Target, a prophage protein (possibly one domain of it): MTEANLQRNNYEGLCLAPDSFANNIHDLLCAVVVLQMSDNDAIKRTGDEVLEFARCYAEAAAEKELSS

Starting design, a 93-residue minibinder: PEKLTFEEIMAVLMAKLQGILAQAEEEEDEEGVENLRFRLNIMKFIYTELQEELKEDGEDYEEEFEEFKEMLEKVEEKIKEKREEVKEKEEAQ

This is the structural model for those sequences.
Amino acid sequence: MTEANLQRNNYEGLCLAPDSFANNIHDLLCAVVVLQMSDNDAIKRTGDEVLEFARCYAEAAAEKELSS
Amino acid sequence: PEKLTFEEIMAVLMAKLQGILAQAEEEEDEEGVENLRFRLNIMKFIYTELQEELKEDGEDYEEEFEEFKEMLEKVEEKIKEKREEVKEKEEAQ
């Protein structure tokens, strides 16, 4: 994941500390599951967008580990 | 797989937001408050995307989203208060 991708998403307060990261990923994935349980295509697409955000967040955490 | 209605999904999201509010009332350190801010921003992201996607499909749930928006604002205000409380505590030492 690149810094440009994070800046483009513009999410304040990205927390990359290991304990917070695990809890935050759990929250994100729970939301994805709930959204994807819908029959509504718009709501399912929202789930896909939350999943993509979660992927970018995890990528940022992984890149931080490699650069430390 | 089990299916959820829009009403059930919004109830789950509202419950998560209420949980953030409850934790904000008890939070005493800066790291905890910043993590709650991040969780709030996740809920704001979900709210925004959900509203946009439903609107693109021509669906309008304005009343249901208004209640959620009011809770978002309430949680945001509480976290802002807590950030200031934690800051004042550290300066008073």
């Amino acid at each position: 994941m690149t810094e440009a991708n994070l800046q483009r998403n513009n999410y304040e307060g990205l927390c990359l500390a290991p304990d917070s990261f695990a809890n935050n990923i759990h929250d994100l994935l729970c939301a994805v599951v709930v959204l994807q349980m819908s029959d509504n295509d718009a709501i399912k697409r929202t789930g896909d967008e939350v999943l993509e955000f979660a992927r970018c967040y995890a990528e940022a955490a992984a890149e931080k580990e490699l650069s430390s | 797989p089990e299916k959820l209605t829009f009403e059930e999904i919004m109830a789950v999201l509202m419950a998560k937001l209420q949980g953030i509010l409850a934790q904000a009332e008890e939070e005493e350190d800066e790291e905890g408050v910043e993590n709650l801010r991040f969780r709030l921003n996740i809920m704001k992201f979900i709210y925004t995307e959900l509203q946009e996607e439903l609107k693109e499909d021509g669906e309008d749930y304005e009343e249901e989203f208004e209640e959620f928006k009011e809770m978002l604002e309430k949680v945001e205000e509480k976290i802002k208060e807590k950030r200031e409380e934690v800051k004042e505590k550290e300066e008073a030492q």

The site is mostly helical. Its hydrophobic surface includes target Leu28, Val34, Ile43, Val50 and Phe53, with charged Asp27, Arg45 and Glu49 alongside. The binder's opening loop lies against target Met37 and Asp39, and its first helix covers Val34. Its second helix runs across the site, from target Leu14 and Asn24 to Ala42 and Arg45. All structures and binding outcomes here are computed, not measured.

## Mutant 1: I9V + E53R

I9V + E53R is predicted to boost binding over the starting design. In the first helix, the smaller Val9 keeps target Val34 but loses Ile43. In the second, Arg53 gives up a salt bridge to target Arg45, which binder Glu56 takes over, and removes a negative charge near target Glu49. Relieving that repulsion may help, though neither mutation is tested alone. Both carry forward.

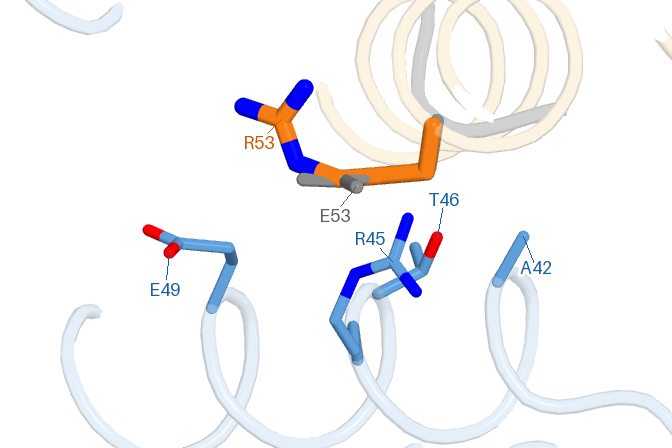
E53R beside target Ala42, Arg45, Thr46 and Glu49, with the old side chain gray, the new one orange and target residues blue. In every panel, a dashed line is a polar contact in that particular model; only those that persist from model to model count as bonds in the text.

## Mutant 2: F45Y

F45Y is predicted to diminish binding relative to the best design so far and is dropped. Binder Phe45, midway along the second helix, rests against target Asn9, Glu49, Val50 and Phe53. Tyrosine keeps only the last two, suggesting that its added hydroxyl disturbs how the ring sits in this design.

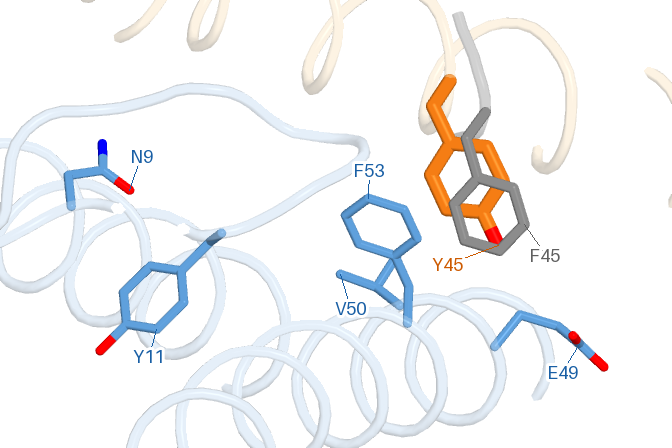
F45Y with target Asn9, Glu49, Val50 and Phe53.

## Mutant 3: I46Q + D57M

Predicted binding diminishes sharply with I46Q + D57M, and neither is kept. Binder Gln46 still reaches target Val50, but brings a polar amide to a hydrophobic surface. Binder Met57 trades aspartate's salt bridge with target Arg45 for contact with Ala42. Either change could be costly.

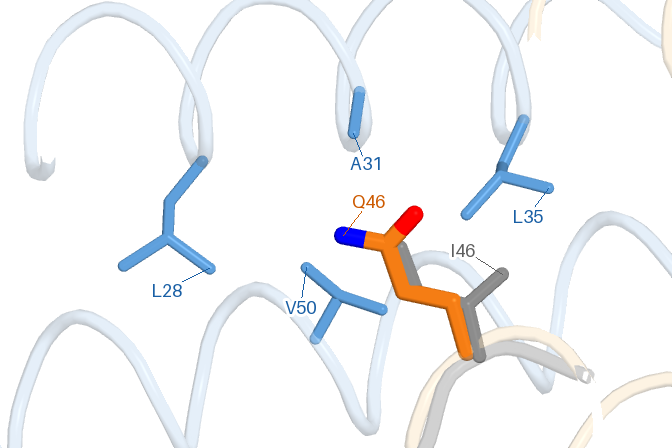
I46Q among target Leu28, Ala31, Leu35 and Val50.

## Mutant 4: F45Y + E56D

F45Y + E56D is expected to diminish binding and is set aside. Binder Tyr45 hydrogen-bonds to target Glu49 and keeps Val50, but loses Asn9 and Phe53. Binder Asp56, one carbon shorter than glutamate, no longer pairs with target Arg45. Since F45Y alone is unfavorable in this background, E56D need not be responsible.

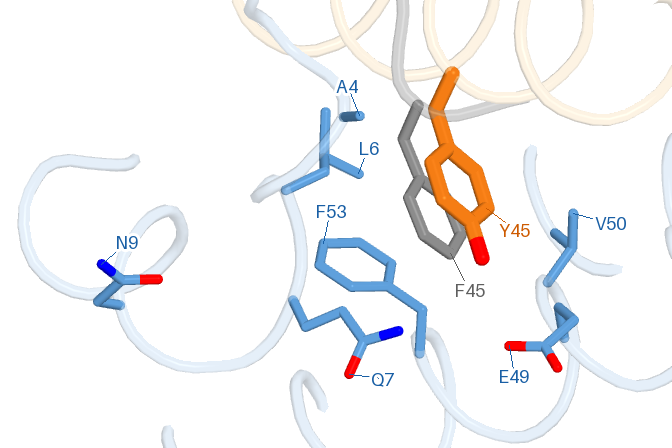
F45Y near target Gln7, Asn9, Glu49, Val50 and Phe53.

## Mutant 5: F38S

F38S is predicted to boost binding and joins the best design so far. In the second helix, Phe38 lies against target Leu14, Asn24, Phe53 and Tyr57. Serine replaces this packing with a hydrogen bond to the backbone of target Gly13, while binder Ile42 takes up target Leu14 and Asn24. A small residue may let the helix settle better beside the target loop. A side chain with extensive contacts can still be worth replacing.

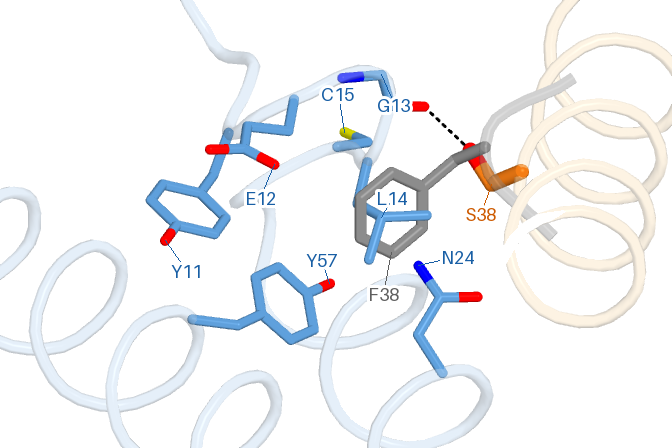
F38S beside target Gly13, Leu14, Asn24 and Tyr57.

## Mutant 6: K3P + V9T + V12R + S38L

Together, K3P + V9T + V12R + S38L greatly diminish predicted binding, and none is kept. Binder Pro3 retains contact with target Asp39. Binder Thr9 only grazes target Val34, and binder Arg12 brings a charge to that same hydrophobic spot. In the second helix, Leu38 touches target Leu14 but cannot make serine's hydrogen bond. Added polarity on one helix and added bulk on the other are both plausible causes.

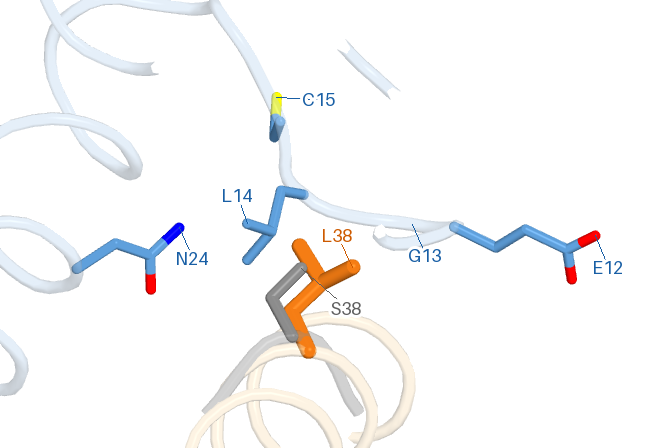
S38L with target Gly13, Leu14, Cys15 and Asn24.

## Mutant 7: P1S + L13F + F45Y + Y47Q

P1S + L13F + F45Y + Y47Q boosts predicted binding, and all four carry forward. In the first helix, Phe13 reaches target Ala31, Val34 and Leu35, where leucine had no lasting contact. Binder Leu50 also gains target Leu35. Binder positions 1 and 47 have no consistent partner before or after.

Binder Tyr45 keeps target Val50 and Phe53. By now, binder Phe45 has already lost target Asn9 and Glu49, which may make tyrosine less costly than before. Alternatively, the other mutations may outweigh its cost. No single one can be credited.

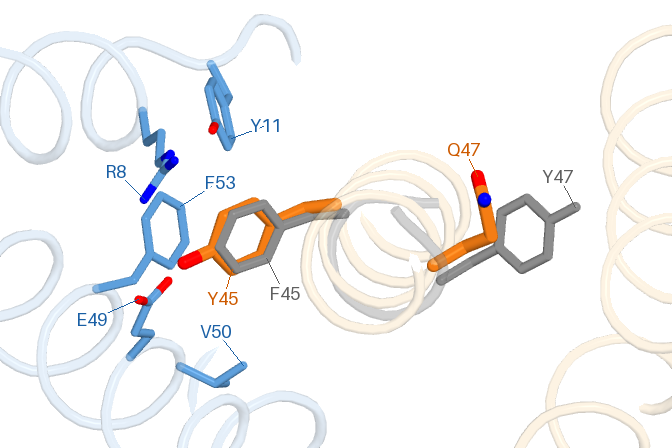
F45Y and Y47Q with target Arg8, Tyr11, Glu49, Val50 and Phe53.

## Mutant 8: L4G + Y45F + L50R + L54F

L4G + Y45F + L50R + L54F is predicted to diminish binding severely and is discarded. The mutant cannot be placed reliably on the target, so its contacts are unknown. Binder Gly4 removes the side chain that covered target Val34 and Met37, and binder Arg50 puts a charge where leucine met target Leu35, Ile43 and Thr46. Both look disruptive, although the two new phenylalanines may also contribute.

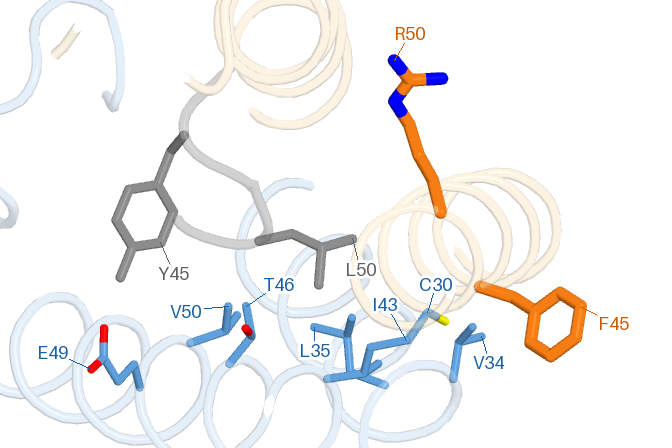
L50R and Y45F laid onto the earlier design's pose, near target Leu35, Ile43, Thr46 and Val50.

## Mutant 9: N35Q + S38F + R39K + Y45F

With N35Q + S38F + R39K + Y45F, computed binding diminishes greatly, and the best design so far stands. The binder shifts, and none of the new second-helix residues holds a stable contact. The hydrogen bond from binder Asn35 to target Asn23 disappears, as does the salt bridge from binder Arg39 to target Asp27. Restored bulk at position 38 may contribute, as may the altered reach of the polar side chains.

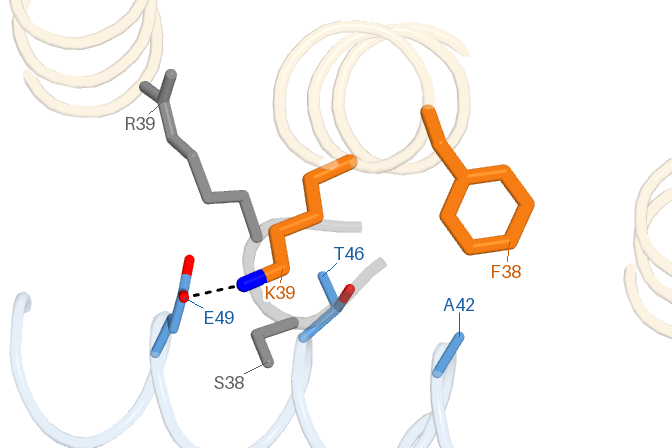
S38F and R39K, with the old binder laid onto the new pose and target Ala42, Thr46 and Glu49 drawn.

## Mutant 10: L4R + R39H + L54I + E56Y

L4R + R39H + L54I + E56Y strongly diminishes modelled binding and is not kept. In the opening loop, Arg4 preserves the backbone hydrogen bonds but loses target Val34. Binder His39 hydrogen-bonds to target Asp27 in place of the salt bridge. Binder Ile54 moves from target Ala42 to Ile43, and binder Tyr56 loses the charge pairing with target Arg45. These scattered losses may add up.

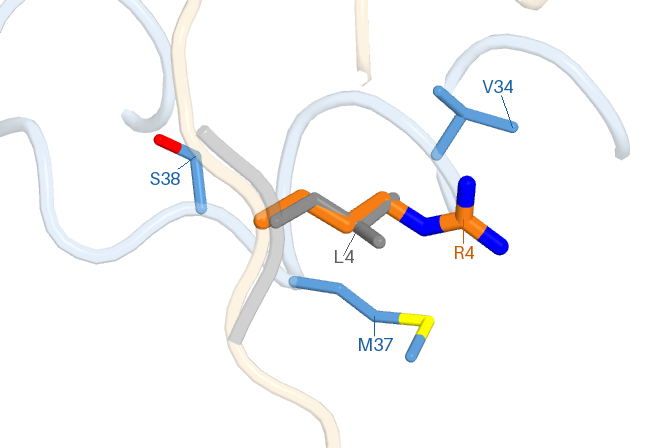
L4R beside target Val34, Met37 and Ser38.

## Mutant 11: R53N + E59S

R53N + E59S leaves predicted binding about the same and is not adopted. Binder Asn53 replaces arginine's packing and salt bridge with hydrogen bonds to target Arg45, Thr46 and Glu49. In the following loop, binder Ser59 loses the hydrogen bond to target Asn40. This polar edge seems to accept more than one arrangement.

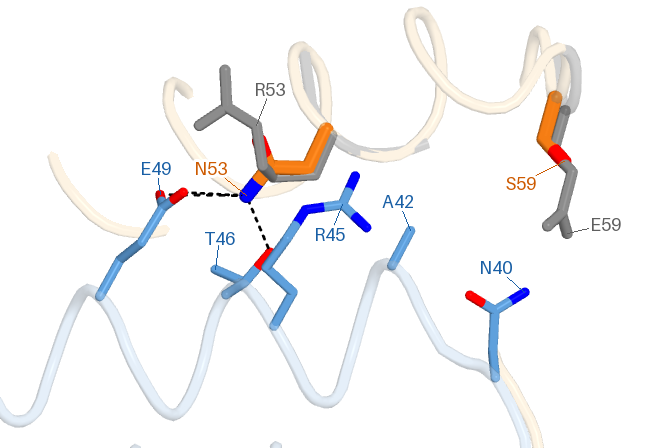
R53N and E59S with target Asn40, Arg45, Thr46 and Glu49.

## Mutant 12: V9F + L54I

V9F + L54I is expected to diminish binding greatly, so both are dropped. Binder Phe9 extends from target Val34 onto Leu35 and Ile43, but binder Leu4 loses its backbone hydrogen bonds to target Met37 and Ser38. Binder Ile54 only brushes target Ala42. The large ring may displace the opening loop, though isoleucine's different branching could matter too.

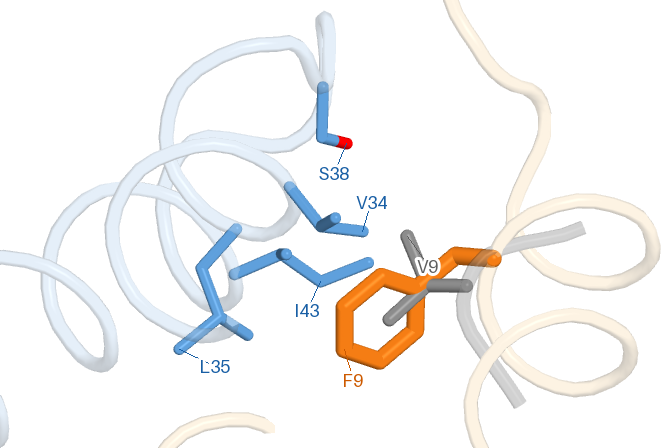
V9F among target Val34, Leu35, Ser38 and Ile43.

## Mutant 13: L4F + S38V + E49W + R53F

Predicted binding is much diminished by L4F + S38V + E49W + R53F, and none carries forward. Binder Phe4 keeps leucine's contacts, and binder Val38 gains target Leu14. Binder Trp49 removes a like-charge pairing and covers target Glu49, Val50 and Phe53, while binder Phe53 forfeits the salt bridge to target Glu49. Meanwhile, binder Ile42, Tyr45 and Leu50 lose target Asn24, Val50 and Leu35, respectively. The new packing may come at the expense of the existing fit.

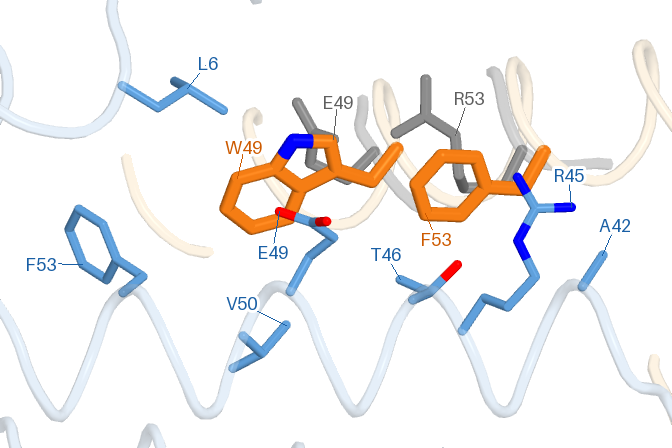
R53F and E49W with target Arg45, Thr46, Glu49, Val50 and Phe53.

## Mutant 14: V9P + K16M + E49K + L54V

V9P + K16M + E49K + L54V is predicted to diminish binding and is set aside. Binder Pro9 still touches target Val34, but proline lacks a backbone NH and may strain the first helix. Binder Met16 gains contact with target Asp27. Binder Lys49 removes a repulsion without forming a salt bridge to target Glu49, and the shorter binder Val54 scarcely reaches target Ala42. Their individual effects cannot be separated.

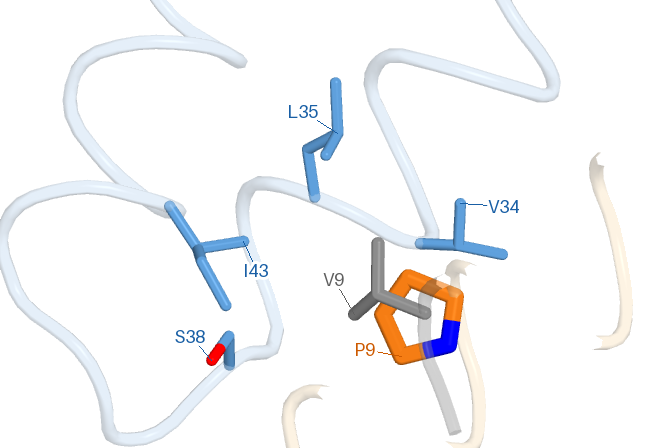
V9P beside target Val34, Leu35, Ser38 and Ile43.

## Mutant 15: E2D + I42Q

E2D + I42Q sharply diminishes computed binding and is discarded. Binder Ile42 nestles against target Leu14, Asn24 and Leu28, whereas glutamine holds none of them, and the binder shifts. Binder Asp2 loses only a glancing contact with target Met37. Loss of the hydrophobic side chain at position 42 is therefore the likelier cause, though it is not tested alone.

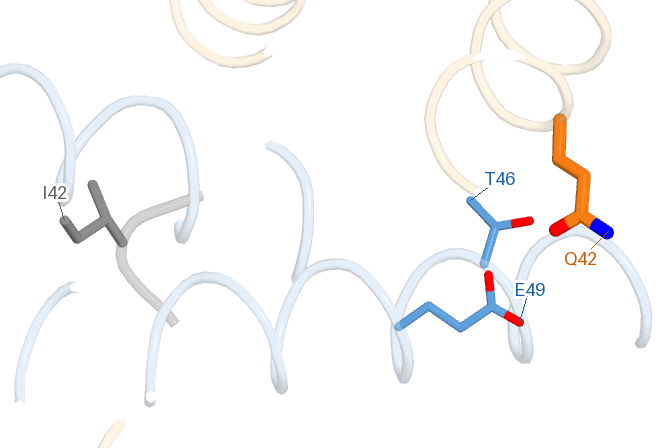
I42Q, with the old binder laid onto the new pose and target Thr46 and Glu49 drawn.

## Mutant 16: Q18E

Predicted binding is essentially unchanged by Q18E, which is not adopted. Neither side chain at this first-helix position engages the target. Binder Glu56 loses its salt bridge to target Arg45, as it does in mutant 11, suggesting that this pairing is dispensable.

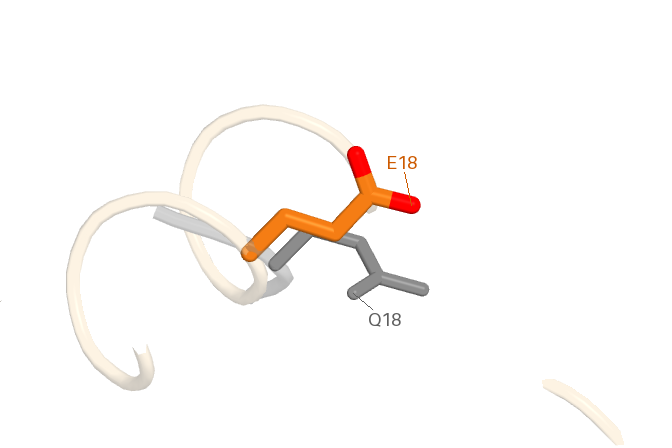
Q18E, with no target residue close enough to be drawn.

## Mutant 17: F13M + R37M

F13M + R37M makes little difference to predicted binding, so the best design so far remains. Binder Met13 loses the ring's contacts with target Ala31, Val34 and Leu35, while binder position 37 has no steady partner either way. The contacts do not explain this tolerance, which cautions against crediting Phe13 alone for mutant 7.

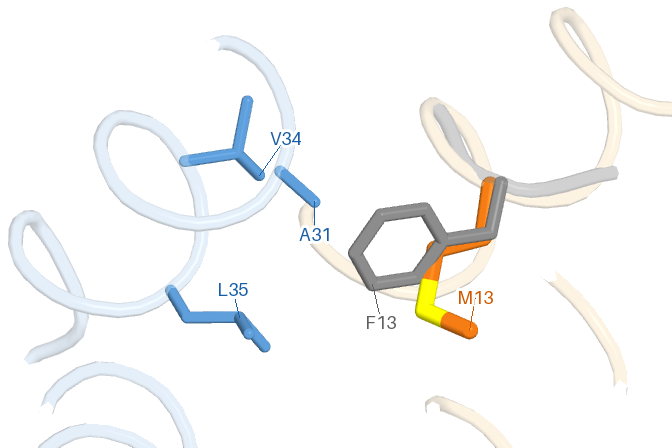
F13M beside target Ala31, Val34 and Leu35.

## The final design and its interface

The best design overall is mutant 7, carrying P1S + I9V + L13F + F38S + F45Y + Y47Q + E53R. Together these are predicted to boost binding greatly over the start, and the interface is modelled with confidence.

Final design: SEKLTFEEVMAVFMAKLQGILAQAEEEEDEEGVENLRSRLNIMKYIQTELQERLKEDGEDYEEEFEEFKEMLEKVEEKIKEKREEVKEKEEAQ

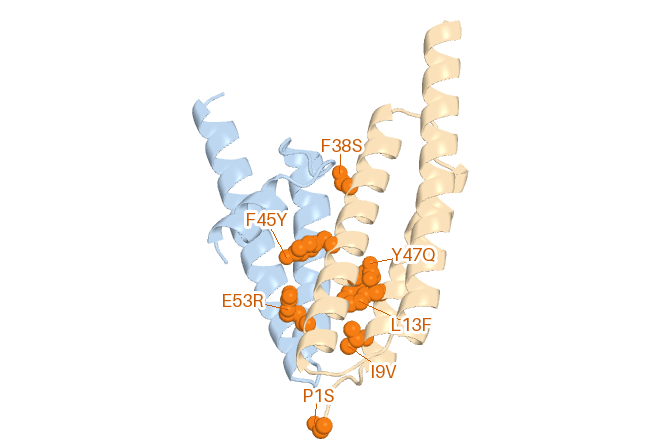
The whole final complex, with the target pale blue, the binder pale orange and side chains that differ from the start as orange spheres.

The predictions favor a closely fitted hydrophobic face. On the binder's second helix, Ile42 meets target Leu14 and Leu28, Ile46 meets target Ala31, Leu50 meets target Leu35 and Ile43, and Leu54 meets target Ala42. An aromatic ring at binder position 45 covers target Val50 and Phe53, with phenylalanine preferred in the only isolated comparison and tyrosine accepted in the final combination. Binder Leu4, Val9, Val12 and the apparently replaceable Phe13 surround target Val34, while backbone hydrogen bonds tie Leu4 to target Met37 and Ser38.

Around this face, the predictions favor a small serine at binder position 38, the only gain traced to a single mutation. They also favor keeping binder Arg39 opposite target Asp27 and binder Asp57 opposite target Arg45, with arginine or asparagine at binder position 53 near target Glu49.

They disfavor polar or charged residues in the hydrophobic face, bulk at binder positions 9 and 38, proline in the first helix, and added aromatic rings that displace existing contacts. Most of these preferences are inferred from combined mutations, so they describe the overall fit more securely than any one residue.